# A minibinder at the strands and loops of FadM

A methionine, with its long, flexible, sulfur-bearing side chain, sits among the strands that form this binding site. The target is the acyl-CoA thioesterase FadM from Paracoccaceae, and the binder is a 77-residue helical miniprotein. Every structure and outcome here is computed, and nothing was measured in a lab.

Target sequence: MQPMRFIVGSRDCDELGHLNVSGYIYYCNRAGSAFMRDIGWPPGQGNGGRRYSFAAVHVVSDYLAEVREGQAILVRAGVAKIGGKSVTFDNRITLEDGTPVFRSLWKSALMDLDTRRAVEVPDDLRSALEVGLVARYWGK

Starting binder: MSRREQAIEIGKMFKEVFGEDGSESLSEEELKENFLIFLQSMYDNGLIDFPYGSENDEEFDEEEYKEIEDVFNEVMS

The two are predicted to dock like this:
Amino acid sequence: MQPMRFIVGSRDCDELGHLNVSGYIYYCNRAGSAFMRDIGWPPGQGNGGRRYSFAAVHVVSDYLAEVREGQAILVRAGVAKIGGKSVTFDNRITLEDGTPVFRSLWKSALMDLDTRRAVEVPDDLRSALEVGLVARYWGK
Amino acid sequence: MSRREQAIEIGKMFKEVFGEDGSESLSEEELKENFLIFLQSMYDNGLIDFPYGSENDEEFDEEEYKEIEDVFNEVMS
Repeated sequence: MQPMRFIVGSRDCDELGHLNVSGYIYYCNRAGSAFMRDIGWPPGQGNGGRRYSFAAVHVVSDYLAEVREGQAILVRAGVAKIGGKSVTFDNRITLEDGTPVFRSLWKSALMDLDTRRAVEVPDDLRSALEVGLVARYWGK
Repeated sequence: MSRREQAIEIGKMFKEVFGEDGSESLSEEELKENFLIFLQSMYDNGLIDFPYGSENDEEFDEEEYKEIEDVFNEVMS
């Protein structure tokens, strides 16, 4: 997937001008929403009468380098794994020069917004998500 | 349905989804933390009626934390 580019704003930083924890998450959520829209499954909207959302069940994050107000970042949303009733998203942030600054794995339950239950990933959504699968996580 | 009863049902979903590919070697405390993440995410998605924690600082008080621990222990036992 193509990365999204952002310029880190003052509102996303702490009093020392460093991007705060919530700021990393905010930018990743922006890229994740764009990824889902690009594959035809915009968050919270119906697809063939099915309305889904993702609710996080397990998050692992690595903060690899500082980011300051005014720096440009590249945010990449991908898919690490498609489970039975869950999807694990792979989020990565670099500086424009490729310096890694953040990585996270977000395992999320697929929630049916009408029944409010976790449901099996249907075949059409599974096929759509497969375009975002990454070959290796964390460079391992 | 009471908040506690809702939390029990959510805990059952957590156990099912979190455990579908194995719990890995997570500590009990790490599992509890992920259960809290799931509860907050359910609220953020409009899937439950009320959050755990204060609206002002989103921190759990002692009674809420004890309720969540009791729910976790009941569901995960």

That methionine is the target's M111. The binder lays helices 1 and 2 across it and the target strand from S53 to V59, with helix 1 also reaching the G83–K85 loop. Each trial mutates the best binder so far, called the baseline. Mutated residues always belong to the binder, and the partners they touch belong to the target.

## The M111 patch and the neighboring strand

Trial 1. What do I10A, M13Q and E62P do? M13 rests against target M111 and R117, while I10 and E62 have no steady partner.

Prediction: The variant ranks higher, and all three mutations enter the baseline. Q13 keeps methionine's contacts and adds a hydrogen bond to the backbone of target A118. An amide plausibly suits this spot, though the other mutations may contribute.

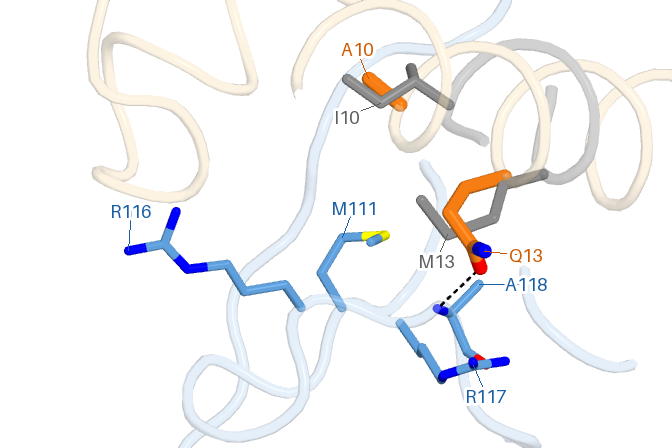
M13Q and I10A near target M111, R116, R117 and A118, with old side chains gray, new ones orange and target residues blue. Throughout, dashed lines are the polar contacts of just the one model drawn; the text goes by what most predictions agree on, which may be fewer bonds.

Trial 2. How do F38M and S41D fare? F38 covers target A55 and V57. S41 sits against A55 and A56 and hydrogen-bonds to the A56 backbone.

Prediction: The ranking is essentially unchanged, so the baseline stays. M38 spreads over target A55, A56 and V57, and D41 keeps the hydrogen bond but loses serine's packing. Each substitute seems to preserve enough of the original role.

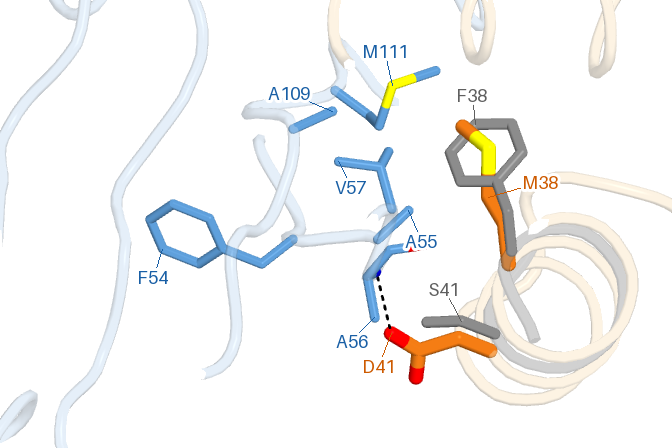
F38M and S41D beside target F54 to V57, A109 and M111.

Trial 3. What about I8L with L47V? I8 has no lasting target contact. L47, in the loop after helix 2, nestles against target M111, L113 and R116 and makes a backbone hydrogen bond to R116.

Prediction: This pair underperforms in silico. V47 retains everything except the L113 contact, suggesting that valine is too short to fill the patch, although I8L could also matter.

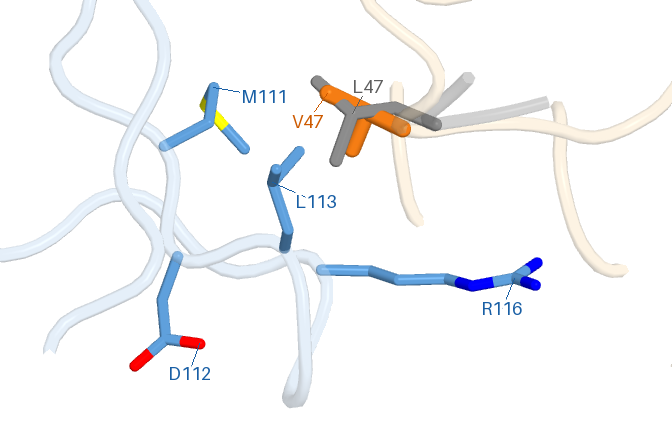
L47V beside target M111, D112, L113 and R116.

Trial 4. What happens with F18Y, I37M and L47V? F18 lies on target V57 and H58, with a backbone hydrogen bond to K107. I37 only grazes A56 and V59, and L47 occupies the M111 patch.

Prediction: The design ranks lower. M37 stretches along target A56 to V59, but Y18 mostly withdraws and V47 again misses L113. The extra methionine contacts apparently do not offset the other changes.

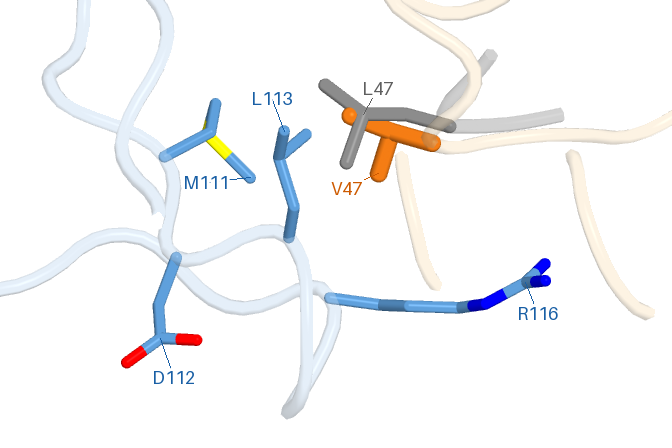
L47V with target M111, D112, L113 and R116.

Trial 5. Where do L26F, F38G and S41G lead? L26 touches target H58, while F38 and S41 cover the A55–V57 stretch.

Prediction: The variant falls far below the baseline. F26 and G38 merely brush the target, and G41 has no steady contact. Glycine removes the side chains facing the strand and tends to destabilize helices, so both effects probably contribute.

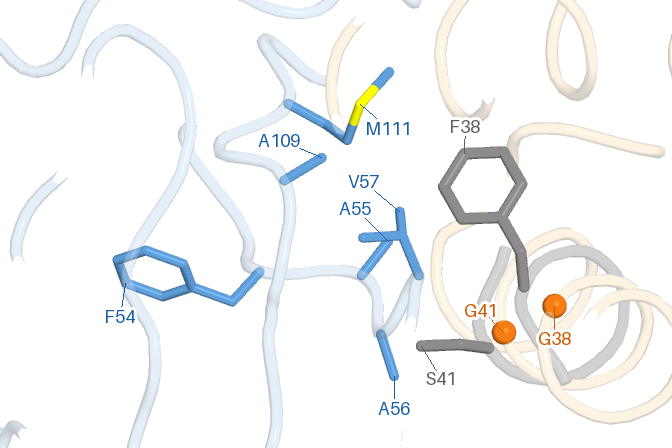
F38G and S41G beside target F54 to V57, A109 and M111.

Trial 6. What comes of Q13M, L47I and E55P? Q13 contacts target M111, R117 and the A118 backbone, L47 contacts M111, L113 and R116, and binder E55 has no steady partner.

Prediction: It ranks about level, and the baseline is retained. I47 keeps all of leucine's partners, including L113, which fits the idea that size matters here. M13 packs against target A118 without the hydrogen bond, so that bond looks dispensable in this combination.

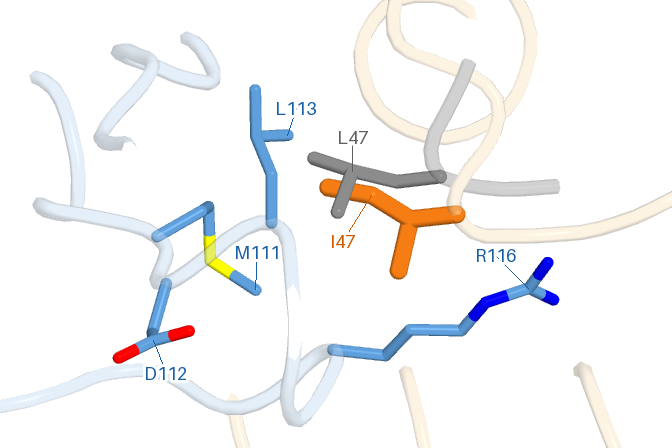
L47I beside target M111, D112, L113 and R116.

## Helix 1 and the G83–K85 loop

Trial 7. How do V17W and S41I play out? V17 sits on target V57 and A109, with a backbone hydrogen bond to K107. S41 lies against A55 and A56.

Prediction: The pair ranks far lower, and no reliable binding pose emerges. Both mutations put larger side chains where small ones meet the target, so crowding is a reasonable guess. Isoleucine also lacks serine's hydroxyl.

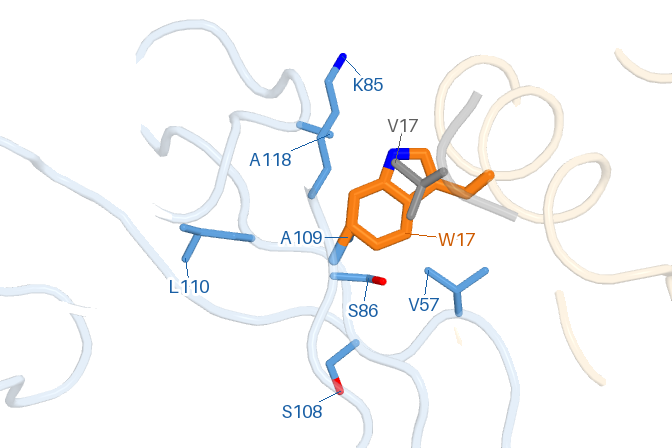
V17W near target V57, K85, S86, S108, A109, L110 and A118.

Trial 8. What follows from F14Y and G46I? F14 leans on target V57, and G46 only skims R116.

Prediction: The variant underperforms by a wide margin in silico. Both positions keep their contacts, while binder V17 loses target V57 and binder F18 loses H58. Those shifts hardly explain so large a drop. The glycine may permit a turn after helix 2 that isoleucine resists.

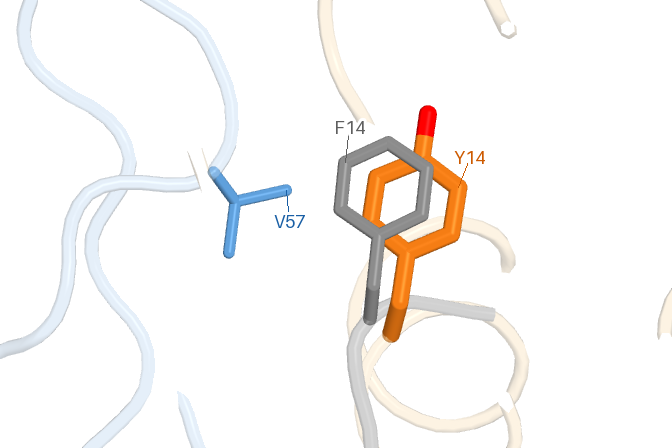
F14Y beside target V57.

Trial 9. What is the effect of E20A and L47H? E20 hydrogen-bonds to target S86 and the backbone of G84 and K85. L47 sits against M111, L113 and R116.

Prediction: The ranking drops sharply. A20 only packs on target K85, and binder V17 and F18 lose their backbone bonds to K107. H47 gains a hydrogen bond to target S53 but stops packing on R116. A weaker hold on the loop or a polar ring in a greasy patch could be responsible.

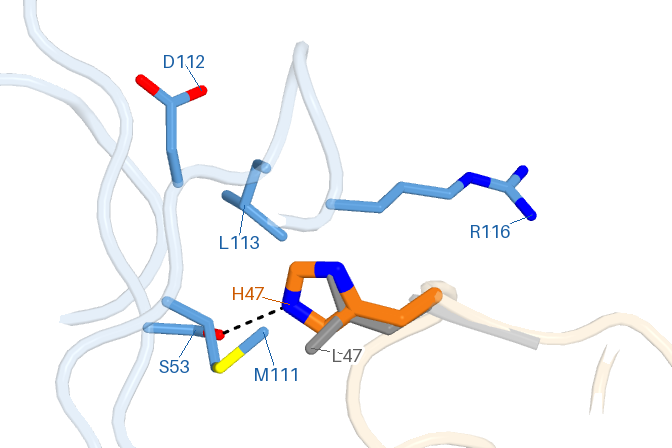
L47H near target S53, M111, D112, L113 and R116.

Trial 10. How do F18Y, E20R and E24P compare? F18 contacts target V57, H58 and K107, E20 hydrogen-bonds along G84 to S86, and E24 has no steady partner.

Prediction: This variant outperforms the baseline in silico, and all three mutations carry forward. R20 lies along target G84 and K85 and forms a salt bridge with E120. Binder D21 gives up its salt bridge with target K81 and settles against G83 and G84, bonding to the G84 backbone. Y18 barely reaches V57. The new arrangement at the loop may explain the gain, and proline could also stiffen the binder's own loop.

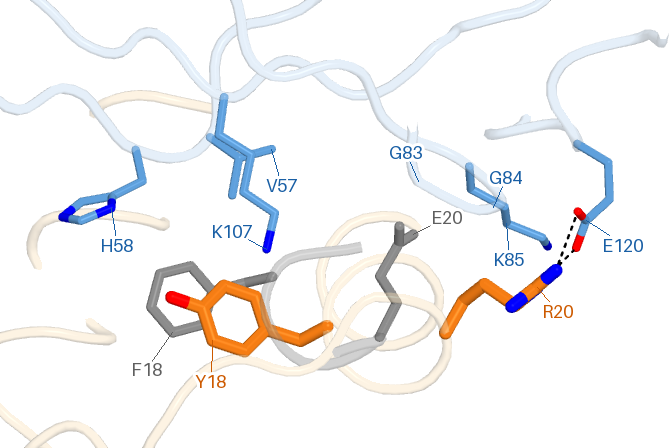
E20R and F18Y near target V57, H58, G83, G84, K85, K107 and E120.

## Helix 2 and the S53–V59 strand

Trial 11. What do L26E and N45L bring? L26 now has no steady contact. N45 touches target S53 and hydrogen-bonds to the F54 backbone.

Prediction: The pair ranks higher and joins the baseline. L45 trades the hydrogen bond for packing on target S53 and A55, while E26 just grazes K107. Binder F38 gains a backbone-to-backbone hydrogen bond with target A56. Nonpolar cover may suit these small residues, though neither mutation is tested alone.

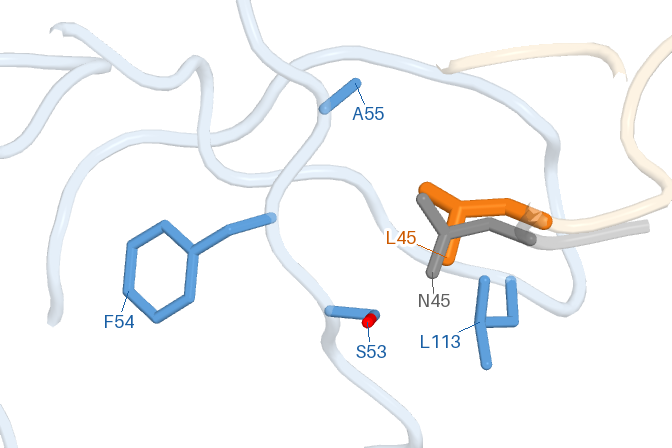
N45L beside target S53, F54, A55 and L113.

Trial 12. Where do I37V, F38Y and L45D land? I37 packs on target A56 and V57, F38 on A55 and M111, and L45 on S53 and A55.

Prediction: They rank far lower. V37 loosens from the strand, Y38 loses target M111 and the backbone bond to A56, and D45 hydrogen-bonds to S53 but leaves A55. Thinner hydrophobic cover is a likely cause.

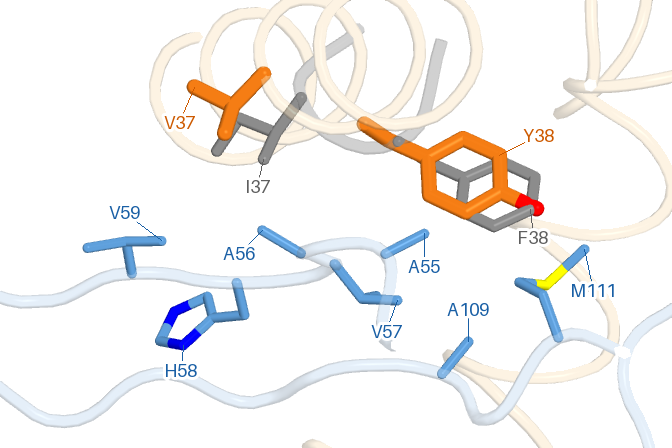
F38Y and I37V near target A55 to V59, A109 and M111.

Trial 13. What results from Q13Y, G22E and I37M? Q13 contacts target M111, R117 and A118, G22 skims K107, and I37 rests on A56 and V57.

Prediction: A large fall in rank follows. E22 gains a salt bridge with target K81, and M37 swaps V57 for V59. Y13 shifts toward R116, leaving M111 and A118, while binder R20 loses its packing and sits near the like-charged target K85. These losses may outweigh the new bridge.

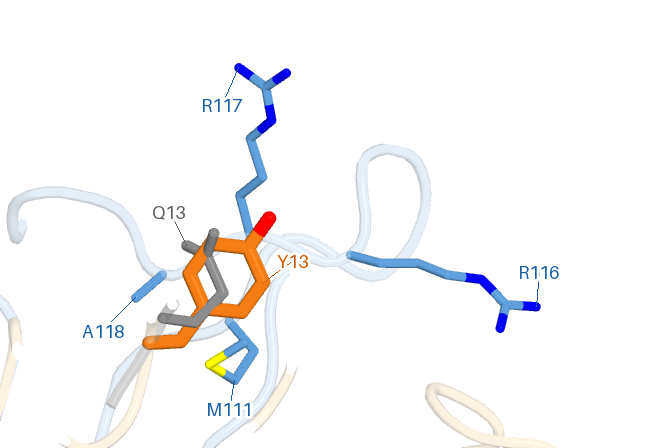
Q13Y beside target M111, R116, R117 and A118.

Trial 14. How does the binder take E16Y, I37L and S41V? E16 forms a salt bridge with target K85, I37 touches A56 and V57, and S41 hydrogen-bonds to the A56 backbone.

Prediction: It underperforms badly in silico, with no dependable pose to inspect. Tyrosine cannot form the salt bridge, and valine cannot replace serine's hydroxyl. Since aspartate was tolerated at 41, losing hydrogen-bonding ability there is one plausible cause.

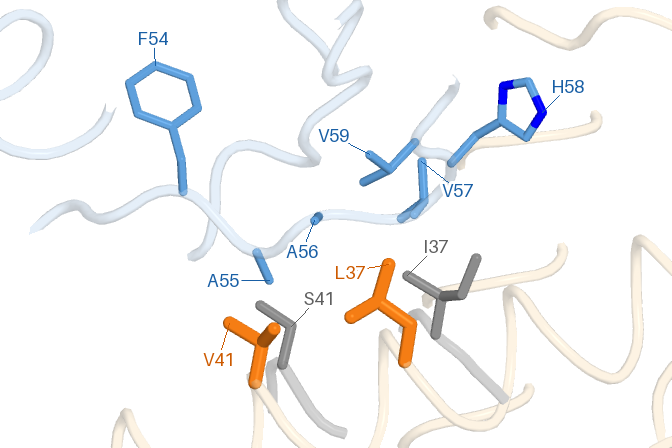
S41V and I37L beside target F54 to V59.

## The loop contacts and the M111 patch

Trial 15. What changes with D21N, I37M and L45S? D21 packs on target G83 and G84 and hydrogen-bonds along G84 to S86 and to K107. I37 and L45 cover the S53–V57 stretch.

Prediction: The design ranks far lower. M37 extends to target H58 and V59, but N21 has no steady contact and S45 keeps only a hydrogen bond to S53. Aspartate's charge may be what holds it against the loop's backbone amides, though the loss of L45 could matter too.

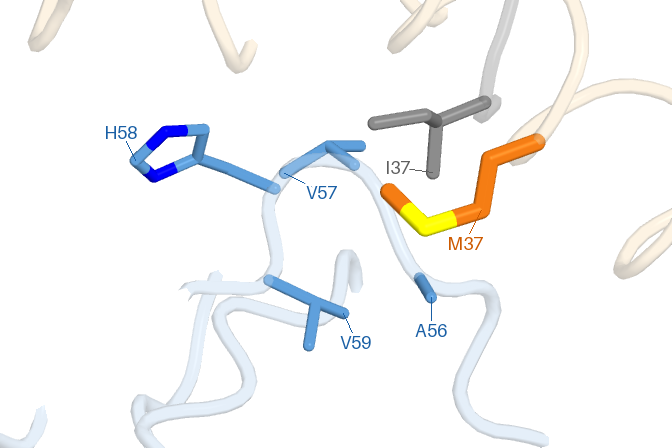
I37M beside target A56, V57, H58 and V59.

Trial 16. How do R20E, M42L and L47V perform? R20 lies along target G84 and K85 and pairs with E120. M42 and L47 both touch M111, and L47 also reaches L113 and R116.

Prediction: The variant ranks lower. E20 hydrogen-bonds along target G84 to S86, displacing some of binder D21's contacts, and the E120 bridge disappears. L42 keeps M111, but V47 loses both M111 and L113. Either loss could account for the decline.

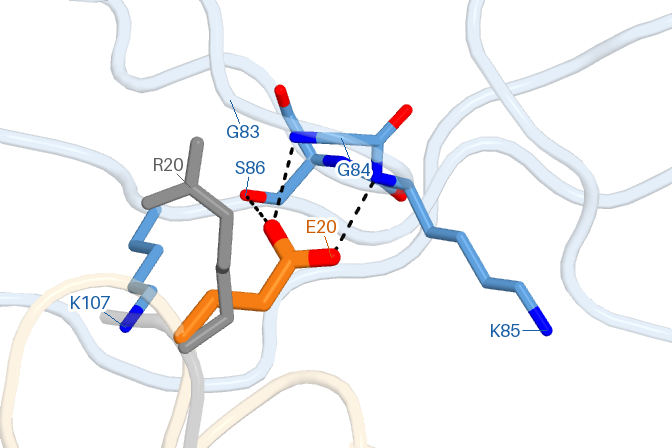
R20E near target G83 to S86 and K107, with the old binder laid onto the new pose.

Trial 17. What do R20N and M42E yield? R20 pairs with target E120 beside the loop, and M42 packs against M111.

Prediction: The pair ranks far lower and has no trustworthy pose. Asparagine cannot make the salt bridge, and glutamate would put a charge against methionine, so either may be costly.

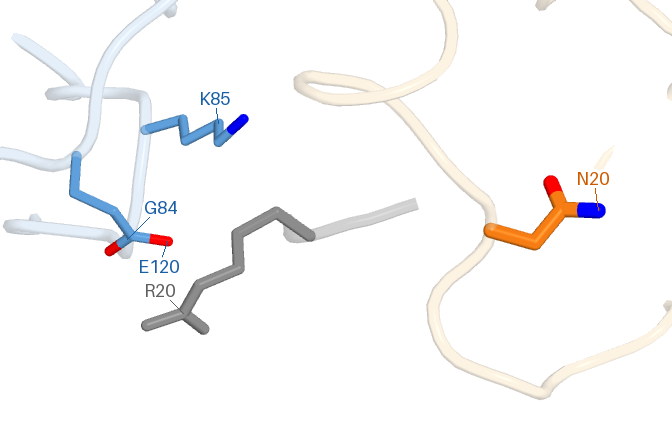
R20N near target G84, K85 and E120, with the variant laid onto the earlier design's pose.

## What FadM wants from a binder

The best design comes from trial 11 and carries I10A, M13Q, F18Y, E20R, E24P, L26E, N45L and E62P. It ranks far higher than the start, with a confidently predicted interface.

Final binder: MSRREQAIEAGKQFKEVYGRDGSPSESEEELKENFLIFLQSMYDLGLIDFPYGSENDEEFDPEEYKEIEDVFNEVMS

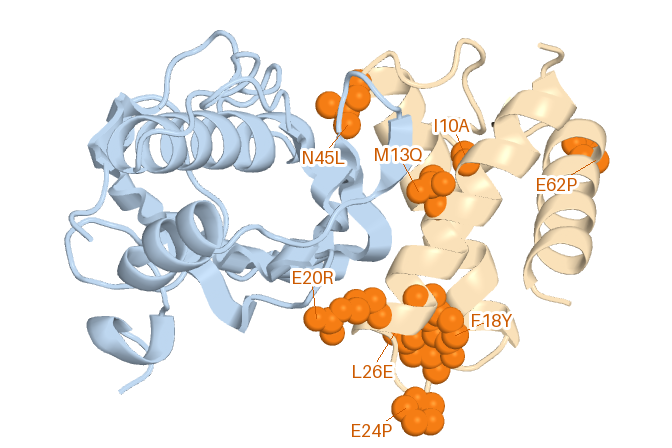
The final complex, with the target pale blue, the binder pale orange and side chains that differ from the start as orange spheres.

The predictions favor hydrophobic cover over the target's A55–V57 stretch and M111, supplied by binder I37, F38, M42 and L45. Position 47 suits leucine or isoleucine, large enough to reach target L113. Position 41 suits a small polar residue that bonds to the target A56 backbone, and position 13 accepts glutamine or methionine.

At the target's G83–K85 loop, they favor charged partners: binder E16 for K85, R20 for E120, and D21 for the backbone amides and S86.

Because mutations came in groups, the cautions are tentative. The predictions argue against bulk at binder positions 17 and 46, glycine at 38 and 41, nonpolar branching at 41, charge at 42, short polar residues at 45 and valine at 47.